Engineer: The target is a FecR domain-containing protein from Pseudomonadota: MHNERRKLIAALAASPLMLPAWLREAAAAGTLDQGIRGYRGQVTVNGEPARFRMPVGPGDTVRTGPGAEAVFVSGNNAFLLRGNSHMAFGSTSAATYLRVITGALLSVFGRGPKRLETPIATIGIRGTGCYIEAQRRETYFCLCYGEADLQTHSDTPETMHIASRHHDMPLVVRGGGVETPMELSSVRNHTDAELTLVEALVGRKPPFQAGSDYRY

The starting design is a 94-residue minibinder: MDNKEFKKKLKELIKKFVENYKDSDDDDKSDEIFIEISRLLAKKAGNKKLKRKFSKLLLKLYQAYRQAEGDKKKRKKVLKAIVALLESFKKLFQ

Co-folded model of the target and the binder:
């Protein structure tokens, strides 16, 4: 009884109809249309107020205020940035593809290697969906699907190869010098409906959706 | 926490982990039990370097357990390895 009710509730929560209208409307625009696809609240790109279709890409910084959110497309990748967040794309001359300096970011990436950075970890990924919550001394990292190589920033770095089909190994990661630098956590603060929406912006389906031709 | 209490709690959690595997093989439930085991190990006083090694290996084995979804035979092998590792850790407190 409880498992069937939980499965029904989870299926309903994964439905695009459970997303806010502003987010669902982002999917109505053309596939692969670049830049800001939707936002609410105070959102800036390089300090300038966001606007629909504002370009976001290499070298740019995106910030959100309290309760603000933004969904945007850059290349064949799509992103949902939560409130109280600060992220920056690397320049074309930088090794790091993006940094989540603070706050929370849901990301879906096309093929090819990407290097993500938080204050306490470097994460190499290939064609994945992932969710990051970044704080000064702690990173929550859920590899929603795909493969990643995680390395903590410290004198004695901890490394881990992560593979996930569907939120298999959500982790809390802490900086060096701590006794338990990585711990299993639970899935939080992001949904399959959100992953499905951001993948749709770039013409893809997540691997857990029927008809997906996802490749790692 | 004294050694007797620690061993008792760990034994109970190992039993729950194995029972879940045998009965429902519910990944949400196994995650909850594994997190409880990890917290119990972290709270137990002991050699920090050794605990860090155990913690890392245990986490890698759990990933192998999750990756073996749908392969009951392989999942059983990994389960046995997880239990053996936890029993080894428990022996440090006799």
């Amino acid at each position: 009884m409880h498992n069937e009710r939980r499965k029904l509730i989870a299926a309903l929560a994964a439905s695009p109809l459970m997303l806010p209208a502003w987010l669902r409307e982002a999917a109505a625009a053309g596939t692969l249309d670049q830049g800001i696809r939707g936002y609410r609240g105070q959102v800036t790109v390089n300090g300038e107020p966001a606007r629909f279709r504002m370009p976001v890409g290499p070298g740019d910084t995106v910030r959100t205020g309290p309760g603000a959110e933004a969904v945007f497309v850059s290349g064949n990748n799509a992103f949902l940035l939560r409130g109280n967040s600060h992220m920056a794309f690397g320049s074309t001359s930088a090794a790091t593809y993006l940094r989540v300096i603070t706050g929370a970011l849901l990301s879906v990436f096309g093929r090819g290697p990407k290097r993500l950075e938080t204050p306490i970890a470097t994460i190499g990924i290939r064609g994945t969906g992932c969710y990051i919550e970044a704080q000064r001394r702690e990173t929550y990292f859920c590899l929603c699907y795909g493969e990643a190589d995680l390395q903590t920033h410290s004198d004695t770095p901890e490394t881990m190869h992560i593979a996930s089909r569907h939120h298999d190994m959500p982790l809390v990661v802490r900086g060096g010098g701590v006794e338990t630098p990585m711990e299993l956590s639970s899935v939080r603060n992001h949904t399959d409906a959100e992953l499905t929406l951001v993948e749709a912006l770039v013409g893809r389906k997540p691997p857990f959706q029927a008809g997906s031709d996802y490749r790692y | 926490m004294d050694n007797k209490e620690f061993k008792k709690k760990l034994k109970e959690l190992i039993k729950k982990f194995v029972e879940n595997y045998k009965d429902s093989d519910d990944d949400d439930k196994s995650d909850e039990i594994f997190i409880e085991i990890s917290r119990l190990l972290a709270k137990k006083a002991g050699n920090k370097k050794l605990k860090r090694k155990f913690s890392k290996l245990l986490l890698k084995l759990y990933q192998a357990y999750r990756q073996a979804e749908g392969d009951k035979k392989k999942r059983k092998k990994v389960l046995k390895a997880i239990v053996a590792l936890l029993e080894s850790f428990k022996k440090l407190f006799q």

Where do they meet?

Analyst: The binder's second and third helices cover target strands and loops between residues 156 and 186, including exposed M160, M169 and L184 and charged E158, R165, D168 and E179. Below, N3, R6 and all numbers above 150 are target residues; the rest are the binder's. Every structure and outcome here is computed, not measured.

Engineer: Take K60Q with Q63N. K60 has no steady contact, while Q63 touches M160 and M169 and hydrogen-bonds to the H161 and A163 backbone.

Analyst: The mutant is a better predicted binder and becomes the parent. Q60 rests on M160, and N63 lies against I162 and M169, keeping the A163 bond. The shorter amide may fit more snugly, though either substitution could be responsible.

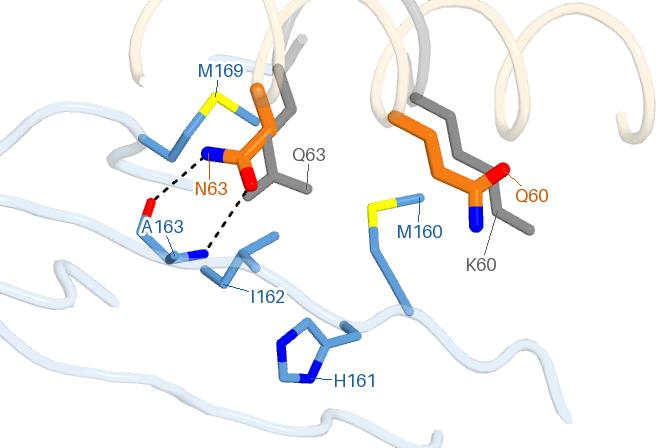
Q63N and K60Q beside M160, I162, A163 and M169, with old side chains gray, new ones orange and target residues blue. The close-ups each come from a single predicted structure, whose polar contacts are dashed; some don't hold up in repeat predictions, and the text doesn't count them.

Engineer: What about G46R with R66N? G46 grazes E179; R66 forms a salt bridge and a backbone hydrogen bond with D168.

Analyst: Predicted binding is much weaker. R46 finds no steady partner, and N66 keeps the hydrogen bond but loses the bridge. Acidic D168 may prefer a long, positive neighbor, although replacing a flexible loop glycine could also cost something.

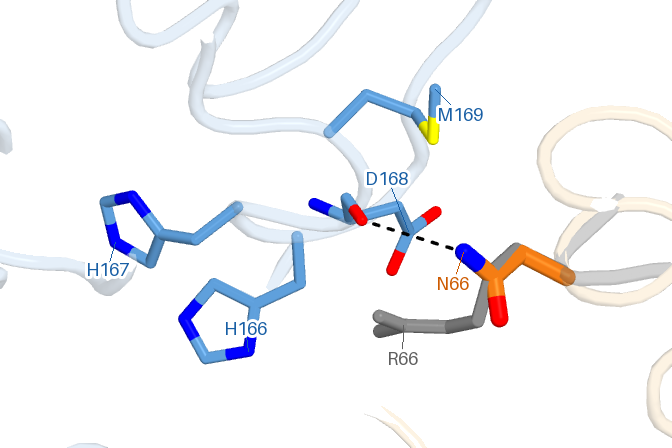
R66N near H167, D168 and M169.

Engineer: And E32Q with I35W? E32 has no lasting contact, and I35 sits on L184 and S185.

Analyst: That pair is far inferior by the score. Q32 stays unengaged, W35 only brushes L184, and D31 loses its hold there. Tryptophan is probably too bulky for this spot.

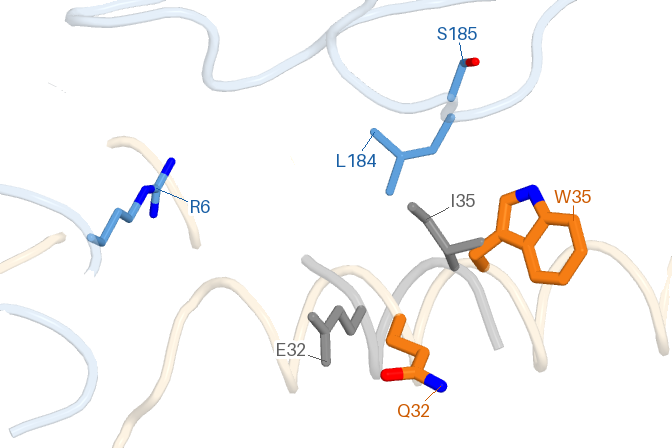
I35W and E32Q with R6, L184 and S185.

Engineer: Next, F34T with R52K. F34 touches L184; R52 bridges to E158, hydrogen-bonds to T156 and leans on E179.

Analyst: They are predicted to impair binding. T34 still meets L184, and K52 keeps the bridge but trades T156 for the V178 backbone. D31 again leaves L184, so thinner cover of that leucine may contribute.

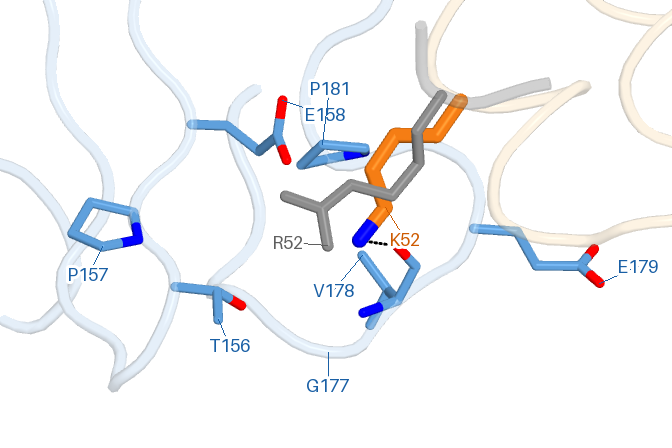
R52K among T156, E158, V178 and P181.

Engineer: How does D28S with N63K fare? D28 has no steady contact in the parent, and N63 bonds to the A163 backbone.

Analyst: It is a much poorer predicted binder. S28 gains nothing. K63 shifts toward M160 and H161, giving up I162 and A163, while R52 loses T156. A long, charged chain seems ill suited to this partly hydrophobic niche.

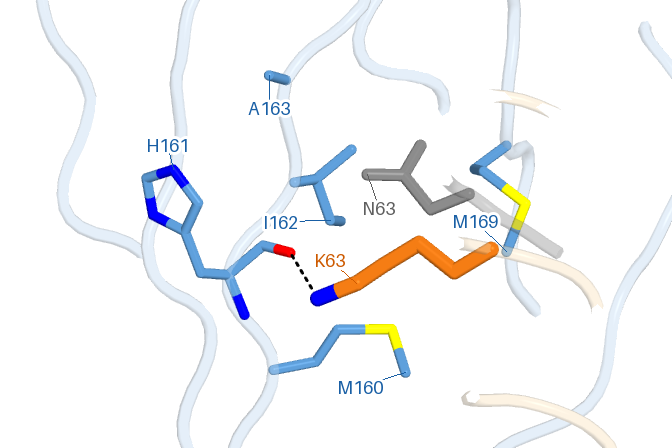
N63K near M160, H161, I162 and A163.

Engineer: Consider I35V with E69Q. I35 contacts L184 and S185, and E69 pairs with R165.

Analyst: Predicted binding is weaker. The smaller V35 reaches only L184, and Q69 has a hydrogen bond to R165 in place of the salt bridge. Either loss could explain it.

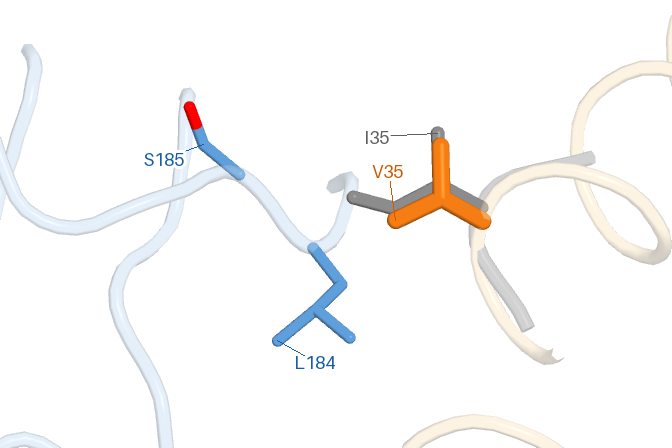
I35V beside L184 and S185.

Engineer: Suppose I35M, at that same spot, comes with K56N. K56 bridges to E158, bonds to T159 and touches M160.

Analyst: The score is essentially unchanged, so the parent stays. M35 preserves both of isoleucine's contacts, and N56 hydrogen-bonds to E158 and T159. A flexible hydrophobic chain apparently serves at 35, and the bridge from 56 looks dispensable.

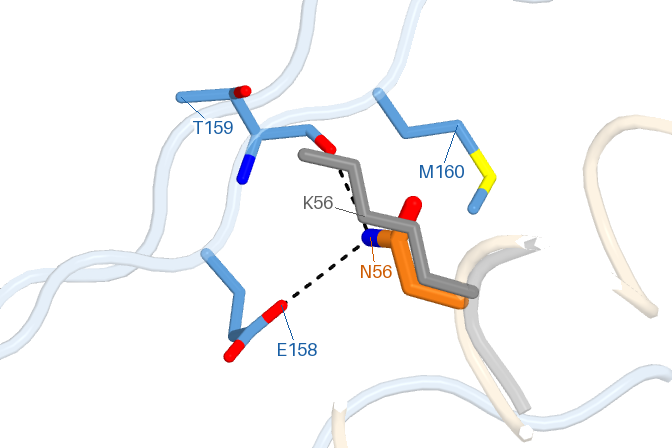
K56N next to E158, T159 and M160.

Engineer: Now D31W with N63M. D31 rests on L184, and N63 sits by I162 and M169, bonded to A163.

Analyst: The mutant is markedly inferior by the score. W31 spreads over L184 to S186, but M63 loses the A163 hydrogen bond, and R52 and K56 lose bonds too. Methionine cannot replace an amide's polar interactions, though the bulky tryptophan may share the blame.

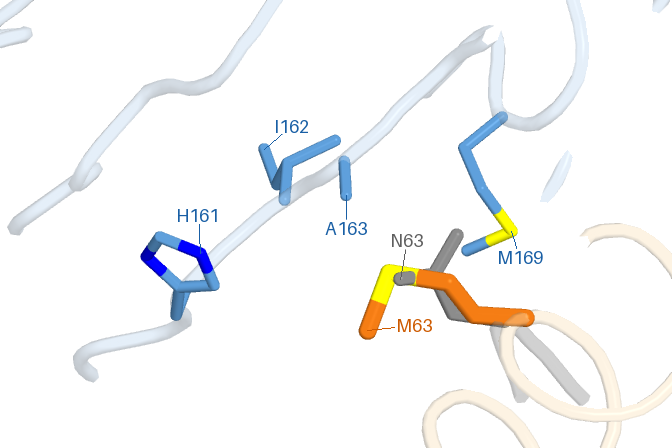
N63M among I162, A163 and M169.

Engineer: What of D31H with R52W? D31 touches L184, and R52 engages T156, E158 and E179.

Analyst: Predicted binding is stronger, and this mutant is the new parent. H31 keeps L184 and adds a hydrogen bond to the S185 backbone. W52 lies on E158, P181 and M182 and hydrogen-bonds to E158, while Y62 gains M169. Burying that surface plausibly outweighs the lost salt bridge, but the two gains cannot be separated.

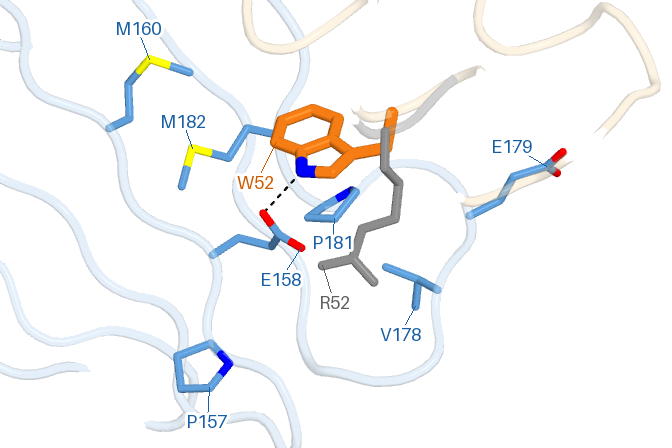
R52W near E158, P181 and M182.

Engineer: Then S38E with A42L? S38 skims E183 and L184, and A42 skims E179, T180 and E183.

Analyst: The prediction hardly moves. L42 meets T180 and E183, and E38 bonds to the L184 backbone but sits close to E183. Repulsion between the glutamates may cancel the added contact.

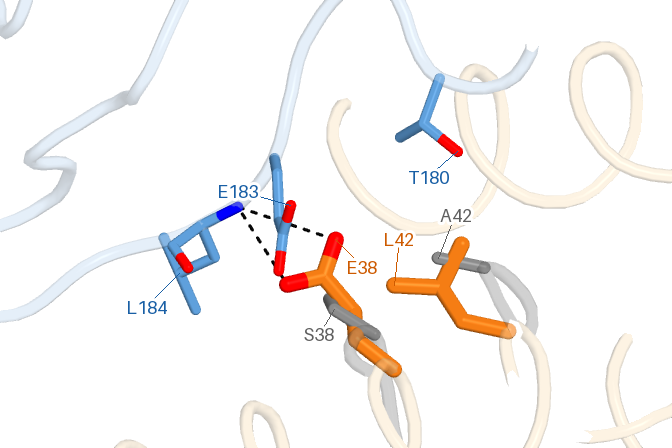
S38E and A42L beside T180, E183 and L184.

Engineer: How about H31R with G46K? H31 holds L184 and S185, and G46 has no steady partner.

Analyst: It scores about level with the parent. R31 keeps L184 and reaches P170 and the H167 backbone, perhaps compensating for contacts lost elsewhere. K46 touches nothing consistently, and its tolerance hints that R66N caused the earlier drop with G46R.

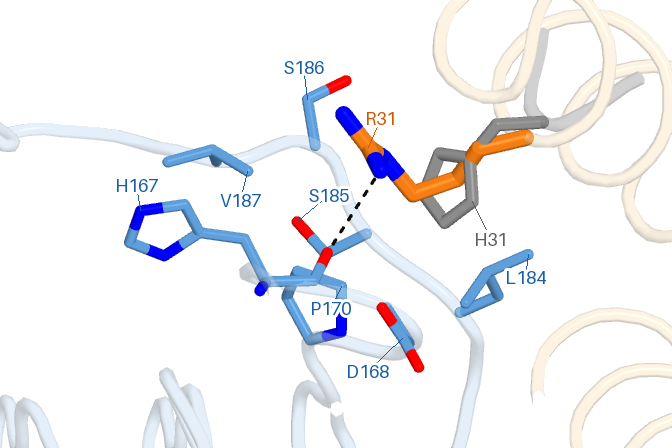
H31R with H167, P170, L184 and S185.

Engineer: Take R39K with Q60R. R39 barely reaches E183, and Q60 rests on M160.

Analyst: Predicted binding is about the same. K39 makes no steady contact, and R60 still covers M160, which suggests that position 60 needs no amide.

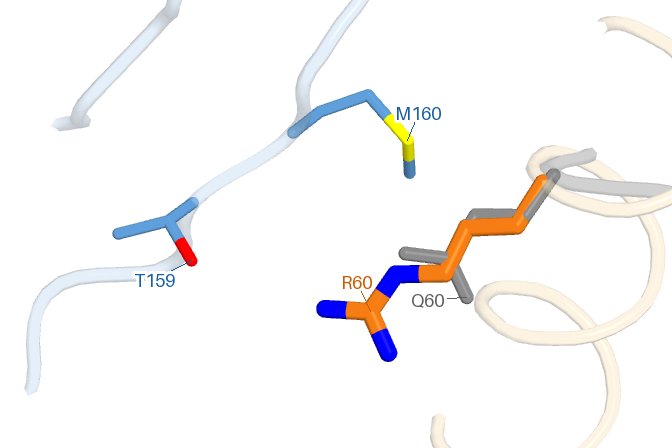
Q60R beside T159 and M160.

Engineer: And H31Y with W52R? H31 contacts L184 and S185; W52 covers E158, P181 and M182.

Analyst: These are predicted to impair binding severely. Y31 adds P170 and S186, and R52 regains T156 and the E158 bridge, but M182 drops from its contacts and Y62 leaves M169. Lost hydrophobic burial may matter. So may a large ring at 31, since only that residue distinguishes this mutant from the previous parent.

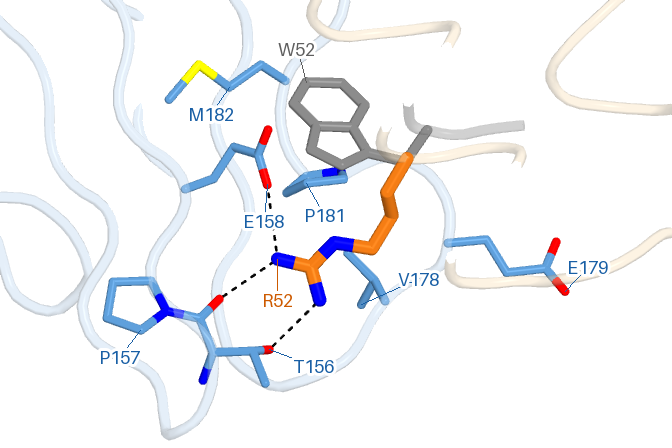
W52R near T156, E158, P181 and M182.

Engineer: What happens with D26V and E69Q? D26 grazes N3, and E69 bridges to R165.

Analyst: The score shows no real change. V26 has no steady partner, and Q69 stays against R165 without the bridge. That points to I35V as the likelier cause when E69Q accompanied it.

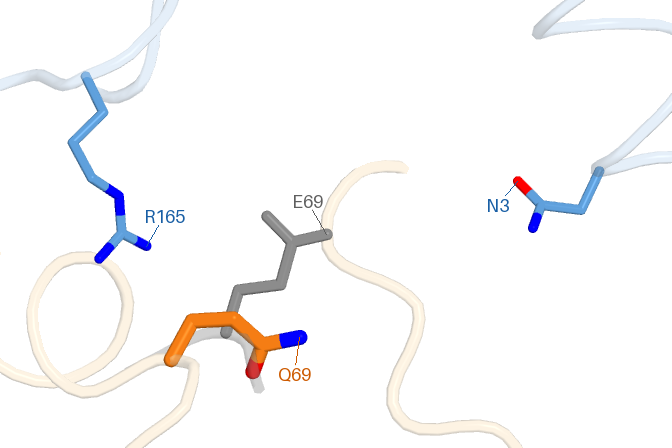
E69Q with N3 and R165.

Engineer: Now R66K with E69L. The old residues form salt bridges with D168 and R165, respectively.

Analyst: The mutant is a comparable predicted binder. Both bridges go, but K66 still lies on D168, and both residues bond to R165 through their backbones. Since asparagine fared badly at 66, length or positive charge may matter more than a fixed bridge.

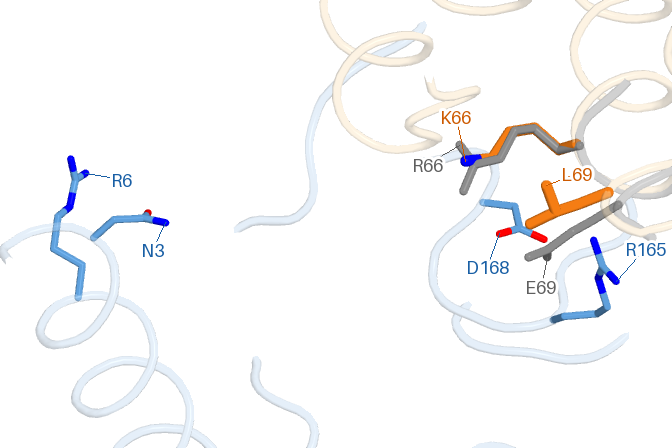
R66K and E69L near R165 and D168.

Engineer: Next, W52I with K56I. W52 covers E158, P181 and M182, and K56 bonds to the T159 backbone.

Analyst: Predicted binding holds steady. I52 touches E158, E179 and P181, while I56 takes over M182. Two aliphatic chains can apparently share the tryptophan's job.

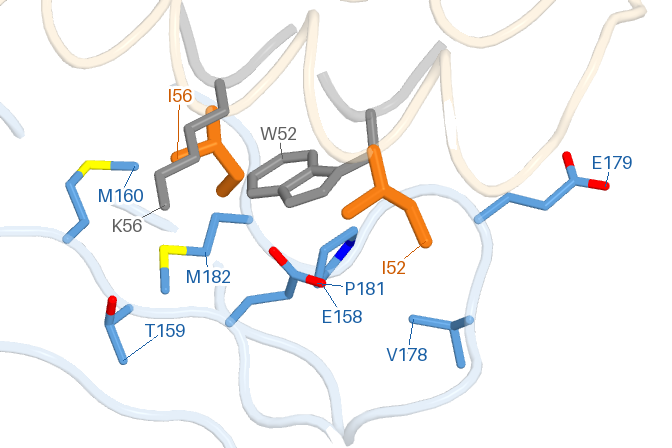
W52I and K56I with E158, E179, P181 and M182.

Engineer: What about D28I with A42E? D28 brushes R6, and A42 brushes E179, T180 and E183.

Analyst: It is neither superior nor inferior by the score. I28 meets D213, Y214 and R215 near the target's C-terminus, while E42 approaches the like-charged E183. The effects may cancel, or both may be small.

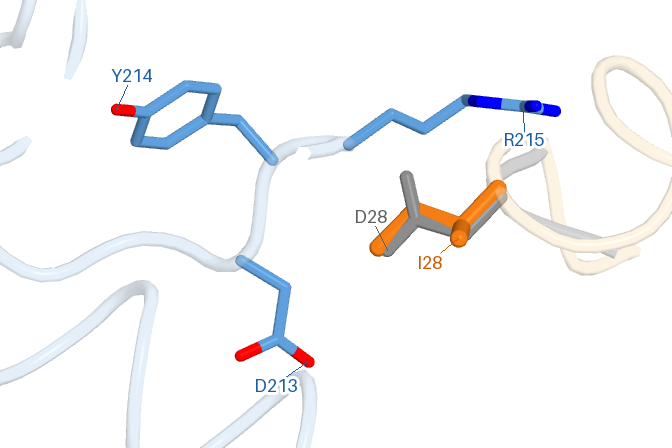
D28I by D213, Y214 and R215, with the old binder laid onto the new pose.

Engineer: And L59F with N63Y? L59 nestles among M160, M169, M182 and L184, and N63 contacts I162, A163 and M169.

Analyst: Predicted binding is far weaker. F59 retains only M160 and L184. Y63 keeps asparagine's contacts, including the A163 bond, but Q60 and Q67 lose M160 and A163, respectively. The rings probably crowd the center of the interface.

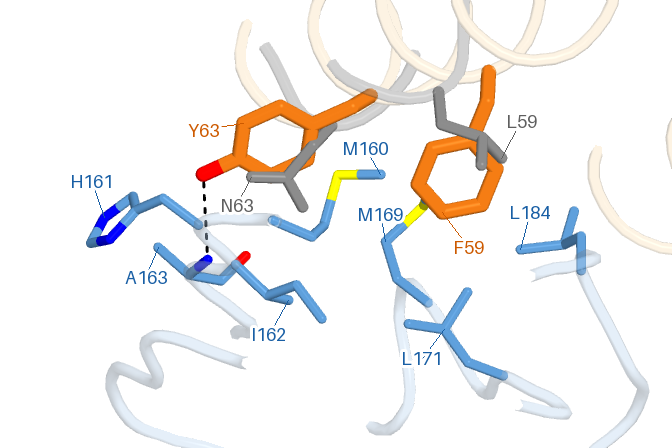
L59F and N63Y among M160, A163, M169 and L184.

Engineer: Which design comes out best?

Analyst: The parent carrying D31H, R52W, K60Q and Q63N, a better predicted binder than the start, with a confidently modelled interface: MDNKEFKKKLKELIKKFVENYKDSDDDDKSHEIFIEISRLLAKKAGNKKLKWKFSKLLLQLYNAYRQAEGDKKKRKKVLKAIVALLESFKKLFQ

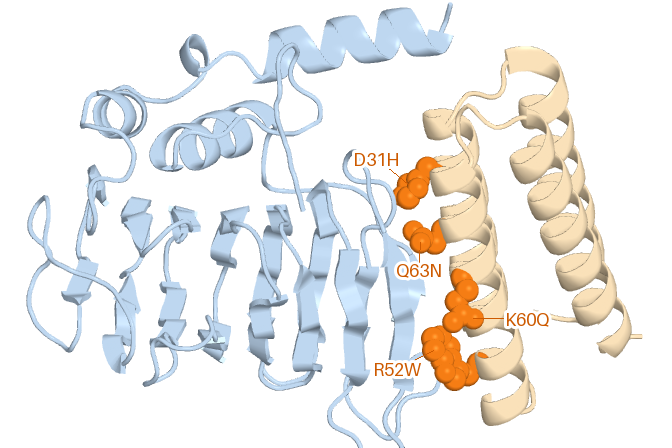
The final complex, target pale blue and binder pale orange, with side chains that differ from the start as orange spheres.

Engineer: So what does this target want from a binder?

Analyst: With the caveat that substitutions come in pairs, the predictions favor well-fitted hydrophobic cover of M160, M169, M182 and L184. That means leucine at 59, supported by F34 and Y62, and isoleucine or methionine at 35. They favor tryptophan at 52, or isoleucines at both 52 and 56, over P181 and M182. Around that core, they prefer compact asparagine at 63 by the A163 backbone, histidine or arginine at 31, and a long, positive chain at 66 beside D168.

The salt bridges from 56 and 69 appear optional, and extra contacts from 28, 38 and 42 bring no predicted gain. The predictions argue against longer or bulkier chains at 63, large rings at 31, 35 and 59, and shrinking 34, 35 or 66 to threonine, valine or asparagine, respectively.